# Fitting an antibody to the mixed surface of a BON domain

How can an antibody hold a surface where opposite charges lie among greasy side chains and strand backbone? This site on a BON domain-containing protein from Gammaproteobacteria poses that problem: burying nonpolar groups is favorable, but polar groups that lose their water need new partners. All structures and binding effects described here are computed, and none is measured in a laboratory.

Target sequence: MSTQQSTREAITDGVITAKVRAALGEDSITASYDIRVETLAGIVELSGFVGTDIVRIEALHVTEHVHGVLRVQDLLDVRSCD

Starting antibody Fv: VH: QVQLQESGPGLVKPSETLSLTCTVSGGSISNRYLEWGWIRQPPGKGLEWIGSIYHNGRTYYNPSLKSRVTISVDTSKNQFSLKMNSMTAADTAVYYCARDYSQIIRDGPRVYLNYIDYWGQGTLVTVSS VL: QSALTQPPSVSGAPGQRVAISCTGSSANTGVNIRVHWYQQLPRTAPKLLIYGGSSRPSGVPDRFSGSQSGTSASLVITGLQPEDEADYFCQSYDSSTAATVFGTGTKVTVL

Co-folded model of the target and the binder:
Amino acid sequence: MSTQQSTREAITDGVITAKVRAALGEDSITASYDIRVETLAGIVELSGFVGTDIVRIEALHVTEHVHGVLRVQDLLDVRSCD
Amino acid sequence: QVQLQESGPGLVKPSETLSLTCTVSGGSISNRYLEWGWIRQPPGKGLEWIGSIYHNGRTYYNPSLKSRVTISVDTSKNQFSLKMNSMTAADTAVYYCARDYSQIIRDGPRVYLNYIDYWGQGTLVTVSS
Amino acid sequence: QSALTQPPSVSGAPGQRVAISCTGSSANTGVNIRVHWYQQLPRTAPKLLIYGGSSRPSGVPDRFSGSQSGTSASLVITGLQPEDEADYFCQSYDSSTAATVFGTGTKVTVL
């Protein structure tokens, strides 16, 4: 049961992760940041450092619009280069 | 010591819009680990989740109610609100606002926790002419 | 629509053990999704009783315990007391609809 469940969700979650990473890489605002993406049962967790709240807001926006994403958890930290 | 308090009319006419507000005290509404939700309970019946809102403005709705529900947040007042259109007698219920804790954790496997740690007192909304 | 199934009622004498089942699907009670429990005393708001399948918040007596296996969860009350007479609801997240779902509710009666 748990092995079968984990295998199915990992494959599905793996596709969501790949699509989110691609979308963040294509978006001009988020593309230059190393945003970590992890997915569990359609819930996408974003973590890492971004330069401004504008980038953080855009990363969440881009991610929520990827097909298959059900919820997004914002674990991004805003770190100024100043 | 977080407290949630519902406010709004207790009586709504059929076909009109219900508007409720939840005032949050003892904590900030802007929190990455929390969602702010609405649940209702018809008298003598079970609990029905209506929807919730995350700090970035993203909403999640019960599919059976989605077409007539809007949840919004006003961070300057530390409040969130429910609007429900086209009310009928079947919508008579106690309406609760709620604070939902939401986090992926590791407990052996990775698991999702999404539970309500604080409930408002509830407010009875009666739909009657 | 999507609801977790609970027995409508259970009863026991003071001091006895009662158990409440909560049956779902892999989308809402599978290995990655934890079930939570709420106690609703008469004419009050629900309060959190068990979270994460088996964890008790501060102030909840240890006679309340939760477990989860397969697509089912269970709440057990040992040493049943008159103040335990209440409605009990399980709750989880449904990953197919992105919705919070509650159980159908169980009334516990203390004889």

Numbering is sequential along each chain, not by an antibody scheme. Binder residues are marked VH or VL, and unmarked residues belong to the target. Each mutant is built on and compared with the incumbent, the best design so far.

## Mutant 1: VH E35P + VH Y60D

Both original residues engage target R71, VH E35 through a salt bridge and VH Y60 through packing. Predicted affinity falls sharply, and no reliable bound arrangement emerges. Losing the arginine's countercharge and aromatic neighbor together is a plausible cause, though proline may also distort CDR-H1.

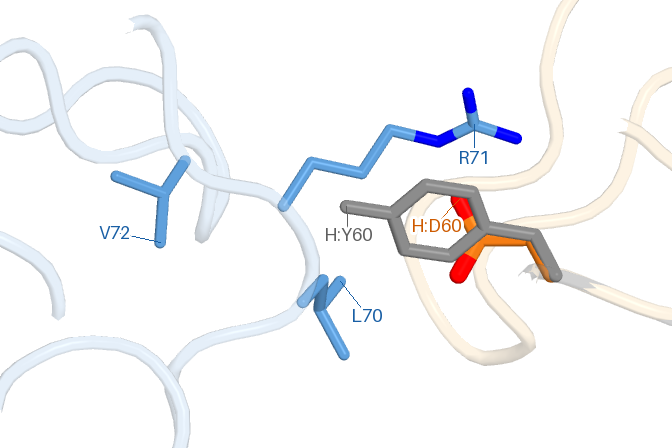
VH Y60D is overlaid on the earlier pose near L70, R71 and V72, with the old side chain gray, the new one orange and target residues blue. Here and below, any dashes link polar atoms that lie close in one sampled model; the text goes by what most predictions agree on, which may be fewer bonds.

## Mutant 2: VH R32S + VH Y54F + VL R34A

VH R32 pairs with D77, rests against L75 and hydrogen-bonds to the backbone of D74 through L76. VH Y54 touches D74, while VL R34 has no lasting contact.

The combination is predicted to be neutral, so the starting design stays. The VH S32 backbone bonds to Q73, and VH F54 lies against that glutamine. New hydrogen bonds from VH N56 and VH Y60 may help offset the lost arginine network.

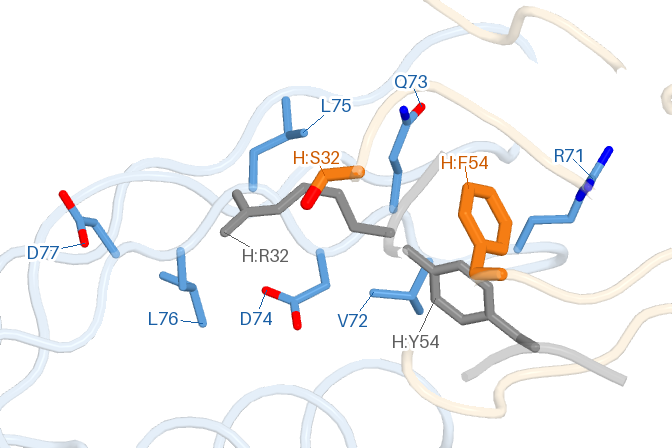
VH R32S + VH Y54F appear beside target R71 through D77.

## Mutant 3: VH Q103D + VH Y112H

In CDR-H3, VH Q103 grazes Q73 and VH Y112 leans on I43. This mutant is far less likely to bind, by the model, and has no dependable placement. Histidine may cover isoleucine poorly, and aspartate adds negative charge near an already acidic patch.

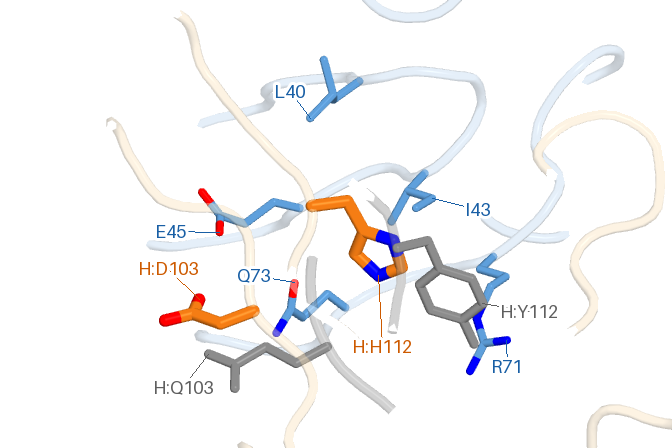
VH Q103D + VH Y112H are shown with L40, I43, E45, R71 and Q73.

## Mutant 4: VH R32S + VH Y54F + VH R110K

VH R32 grips the D74 to D77 stretch, and VH Y54 touches D74. VH R110 pairs with E38, bonds to the T39 backbone and contacts L40. Predicted affinity rises, and all three edits enter the incumbent.

Lysine keeps the E38 and T39 interactions but leaves L40. VH S32 bonds to Q73 and the D74 backbone, while VH F54 meets Q73. Elsewhere, VH R106 gains a salt bridge to E38, and hydrogen bonds link VH Y60 to V72 and VH I104 to E45, although VL A98 loses its bond to R71. Lysine may let CDR-H3 settle better, but this mutant also differs from mutant 2 in retaining VL R34, so the credit is uncertain.

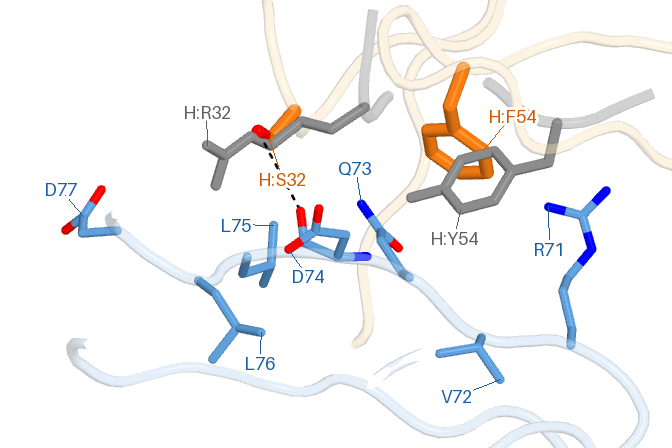
VH R32S + VH Y54F are drawn along target R71 through D77.

## Mutant 5: VH S32G + VH Y33G

VH S32 bonds to Q73 and D74, and VH Y33 covers L75. The predicted effect is negative. Both glycines merely brush D74, and VH S102 loses its bond to Q73. Stripping the side chains probably sacrifices packing and loosens CDR-H1.

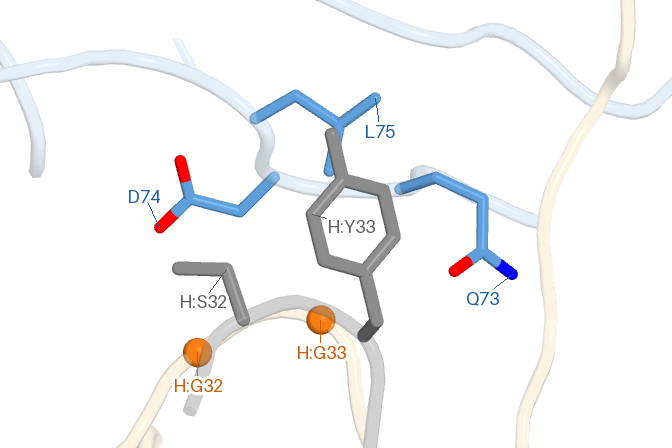
VH S32G + VH Y33G appear with Q73, D74 and L75.

## Mutant 6: VH K110T + VH Y112S

VH K110 holds E38 and the T39 backbone, while VH Y112 contacts I43. The pair is predicted to be strongly deleterious, leaving no convincing complex. Short hydroxyl side chains likely replace neither lysine's reach and charge nor the ring's broad surface.

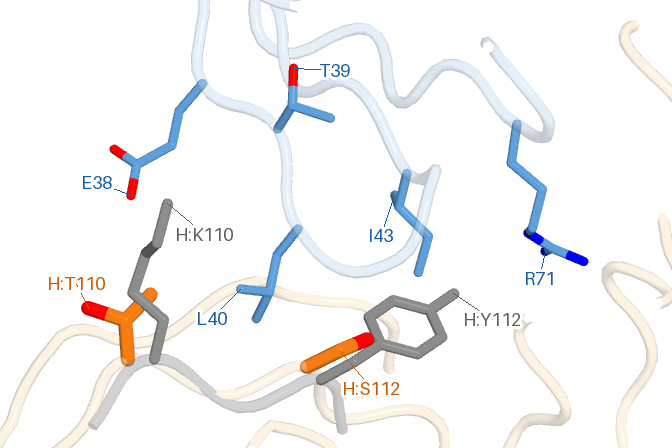
VH K110T + VH Y112S are shown near E38, T39, L40, I43 and R71.

## Mutant 7: VH Y60K + VH Y112F

VH Y60 lies against R71 and bonds to the V72 backbone, and VH Y112 sits on I43. Predicted affinity falls steeply, and the binding geometry is unresolved. Lysine beside R71 suggests charge repulsion, but a role for the VH Y112 hydroxyl cannot be excluded.

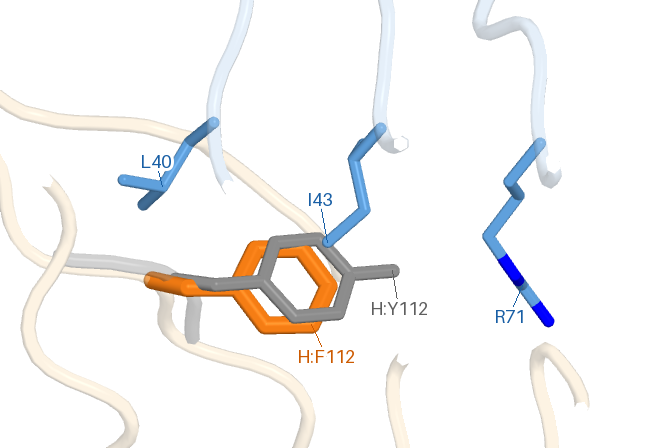
VH Y112F is overlaid on the earlier pose with L40, I43 and R71.

## Mutant 8: VH Y33D + VH I104R + VL S95H

VH Y33 covers L75, VH I104 nestles among L40, I43 and E45, and VL S95 skims A41 and L70. The predicted effect is strongly negative, with no trustworthy pose. Two charges replace side chains that meet nonpolar surface, where shedding their water is probably costly.

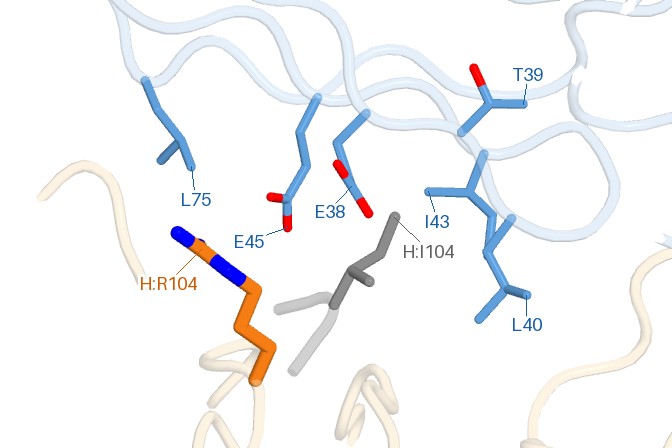
VH I104R is overlaid on the earlier pose near E38, L40, I43 and E45.

## Mutant 9: VH L34N

VH L34, in CDR-H1, makes no persistent contact with the target. The edit is predicted to be beneficial and is carried forward. Asparagine makes none either, so contacts do not explain the gain. An indirect effect on neighboring VH Y33 and VH E35 is possible.

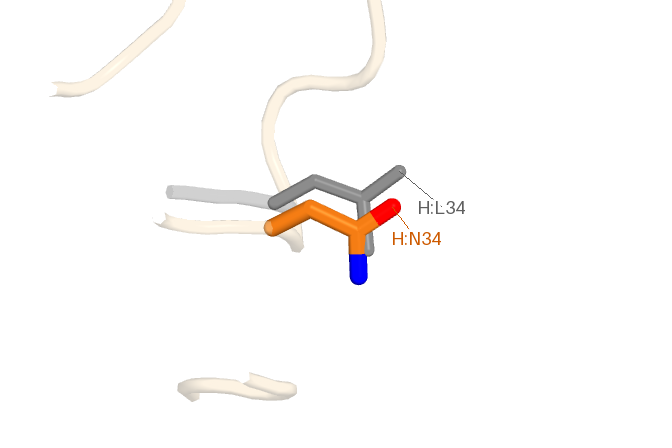
VH L34N is shown with no target residue close enough to draw.

## Mutant 10: VL N32G

VL N32, in CDR-L1, rests against L40. Predicted affinity is about unchanged, and the incumbent stays. Glycine hardly reaches L40, suggesting that this contact between a polar side chain and a leucine contributes little.

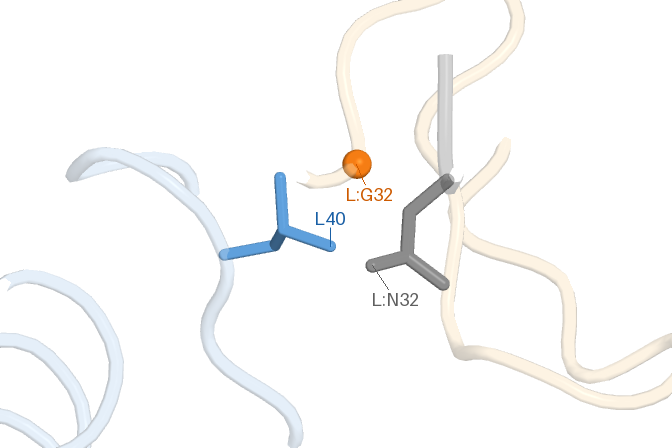
VL N32G appears beside L40.

## Mutant 11: VH S32Q + VH E35D + VH K110Q

The VH S32 backbone bonds to Q73, while VH E35 and VH K110 form salt bridges with R71 and E38, respectively. By the model, binding becomes much less likely.

VH Q32 only grazes the target, VH D35 loses steady contact, and VH Q110 hydrogen-bonds to E38 and touches L40. Aspartate seems too short and glutamine lacks charge, so the loss of two salt bridges may outweigh new packing from CDR-H2.

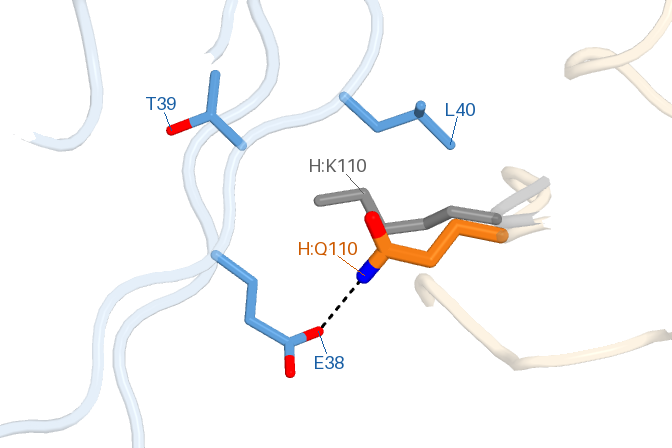
VH K110Q is drawn with E38, T39 and L40.

## Mutant 12: VH E35L + VH R58I + VH Y112S

VH E35 pairs with R71, VH R58 pairs with E64 and touches L60 on the target helix, and VH Y112 covers I43. Predicted affinity falls heavily, and no credible complex forms. Removing two charge pairs and an aromatic contact is the likely cause, though their shares cannot be separated.

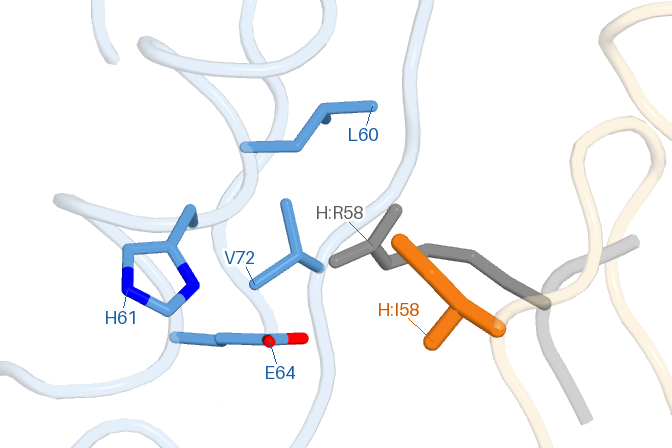
VH R58I is shown with L60, H61, E64 and V72.

## Mutant 13: VH T59A + VH D100E

Neither VH T59 in CDR-H2 nor VH D100 in CDR-H3 consistently touches the target. The predicted effect is positive, and both edits join the incumbent. The replacements also lack steady contacts, leaving the gain unexplained, although either might adjust loop shape.

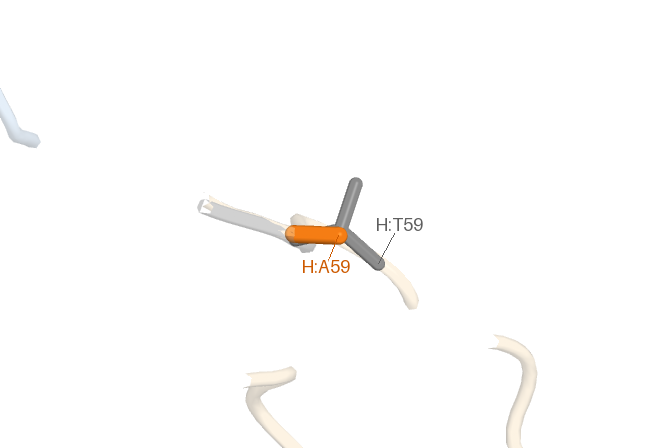
VH T59A appears with no target residue in drawing range.

## Mutant 14: VH N56D + VH K110H

VH N56 lightly brushes R56, L60 and D74, while VH K110 engages E38 and T39. This pair is predicted to be deleterious. VH D56 forms a salt bridge with target R56 but sits near the like charge of D74. VH H110 contacts E38 without a salt bridge, and VH S32 loses both hydrogen bonds. Together these costs appear to exceed the gain.

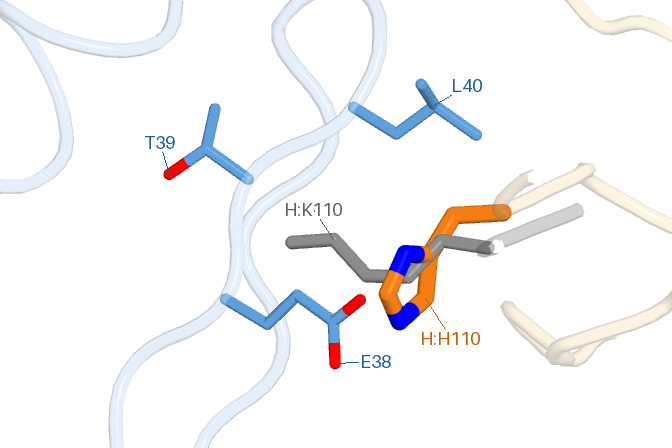
VH K110H is shown beside E38, T39 and L40.

## Mutant 15: VH Y33N

The VH Y33 ring lies against L75. Predicted affinity falls markedly. Asparagine scarcely reaches Q73 and L75, VH S32 loses its bond to D74, and VH I104 loses contact with E38. This single edit suggests that the ring both covers the leucine and steadies the wider interface.

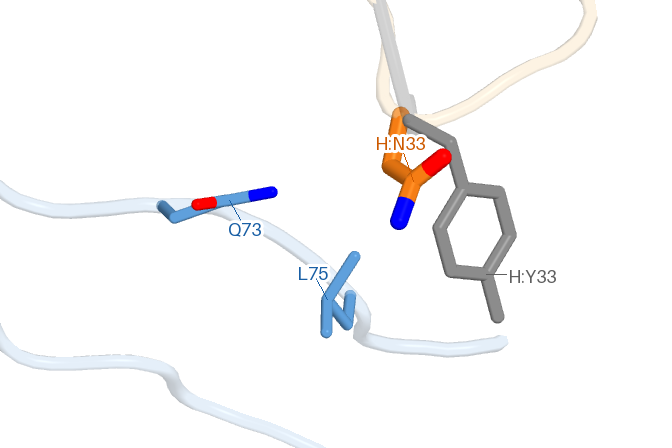
VH Y33N appears with Q73 and L75.

## Mutant 16: VH S32T

VH S32 bonds to Q73 and to the D74 backbone. The mutant is less likely to bind, by the model. Threonine keeps only the Q73 bond, and VH I104 again leaves E38. The added methyl may turn the hydroxyl away from its partner.

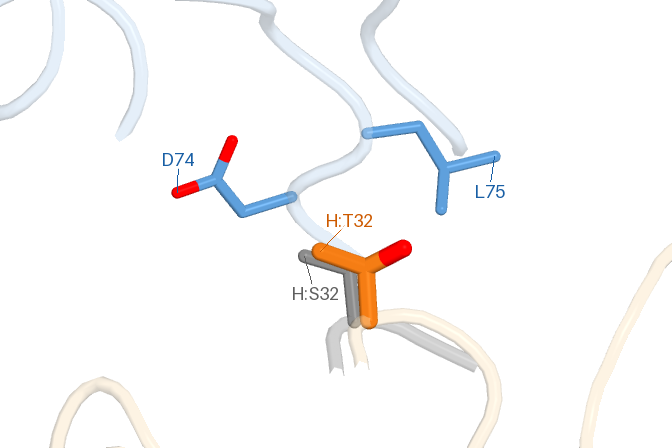
VH S32T is drawn near D74 and L75.

## Mutant 17: VH F54Y + VH K110L + VL N32G

VH F54 touches Q73, VH K110 holds E38 and T39, and VL N32 meets L40. The predicted effect is negative. Tyrosine preserves the Q73 contact, but leucine and glycine only skim the target. Because VL N32G alone is predicted neutral in mutant 10, the lysine's lost polar bonds are the leading suspect.

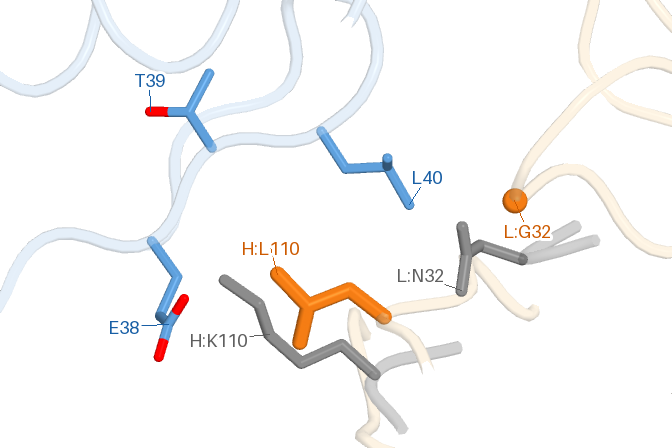
VH K110L + VL N32G are shown with E38, T39 and L40.

## Mutant 18: VH F54Y + VH S102L + VL A98T

VH F54 and the VH S102 backbone both engage Q73, while VL A98 rests on L70. The combination is predicted to be severely deleterious.

VH Y54 shifts to D74, VH L102 keeps its backbone bond, and VL T98 adds one to R71. Meanwhile, VH Y60 loses V72 and VH I104 loses E38. Bulkier side chains may displace the interface, but the contacts do not fully explain so large a drop.

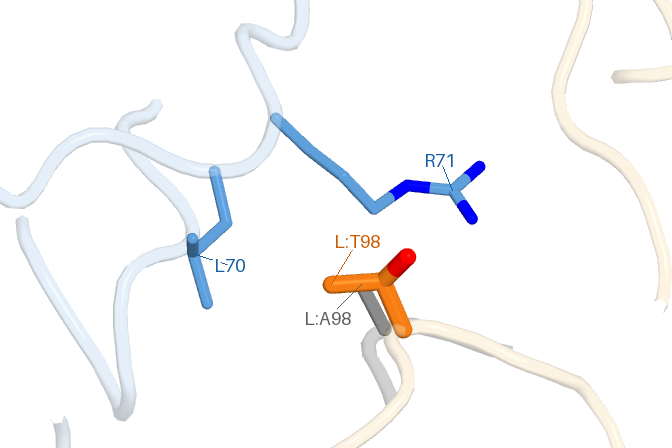
VL A98T appears beside L70 and R71.

## What this target wants from a binder

Mutant 13 is the overall best, with predicted affinity far above the start and a confidently modelled interface. It carries VH R32S + VH L34N + VH Y54F + VH T59A + VH D100E + VH R110K.

Final design: VH: QVQLQESGPGLVKPSETLSLTCTVSGGSISNSYNEWGWIRQPPGKGLEWIGSIFHNGRAYYNPSLKSRVTISVDTSKNQFSLKMNSMTAADTAVYYCAREYSQIIRDGPKVYLNYIDYWGQGTLVTVSS VL: QSALTQPPSVSGAPGQRVAISCTGSSANTGVNIRVHWYQQLPRTAPKLLIYGGSSRPSGVPDRFSGSQSGTSASLVITGLQPEDEADYFCQSYDSSTAATVFGTGTKVTVL

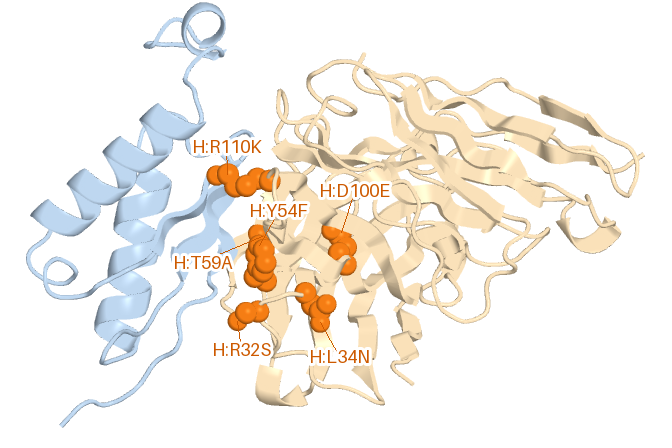
The final complex shows the target in pale blue, the binder in pale orange and the changed side chains as orange spheres.

The predictions favor long, complementary charges: VH E35 for R71, VH R58 for E64, and VH R106 and VH K110 for E38. They also favor substantial packing groups, with VH Y33 on L75, VH F54 on Q73, VH Y60 on R71, VH I104 at L40 and I43, and VH Y112 on I43. Of these, only VH Y33 is tested alone.

Hydrogen bonds to Q73 and D74 complete the modelled interface, with serine preferred to threonine at VH 32 and the VH S102 backbone also contributing. Positions without direct contact deserve attention too, since they can raise predicted affinity.

The predictions argue against shrinking the aromatic residues, shortening or neutralizing salt-bridge partners, and placing charges against nonpolar surface or like charges. A new contact is worth judging alongside those it displaces.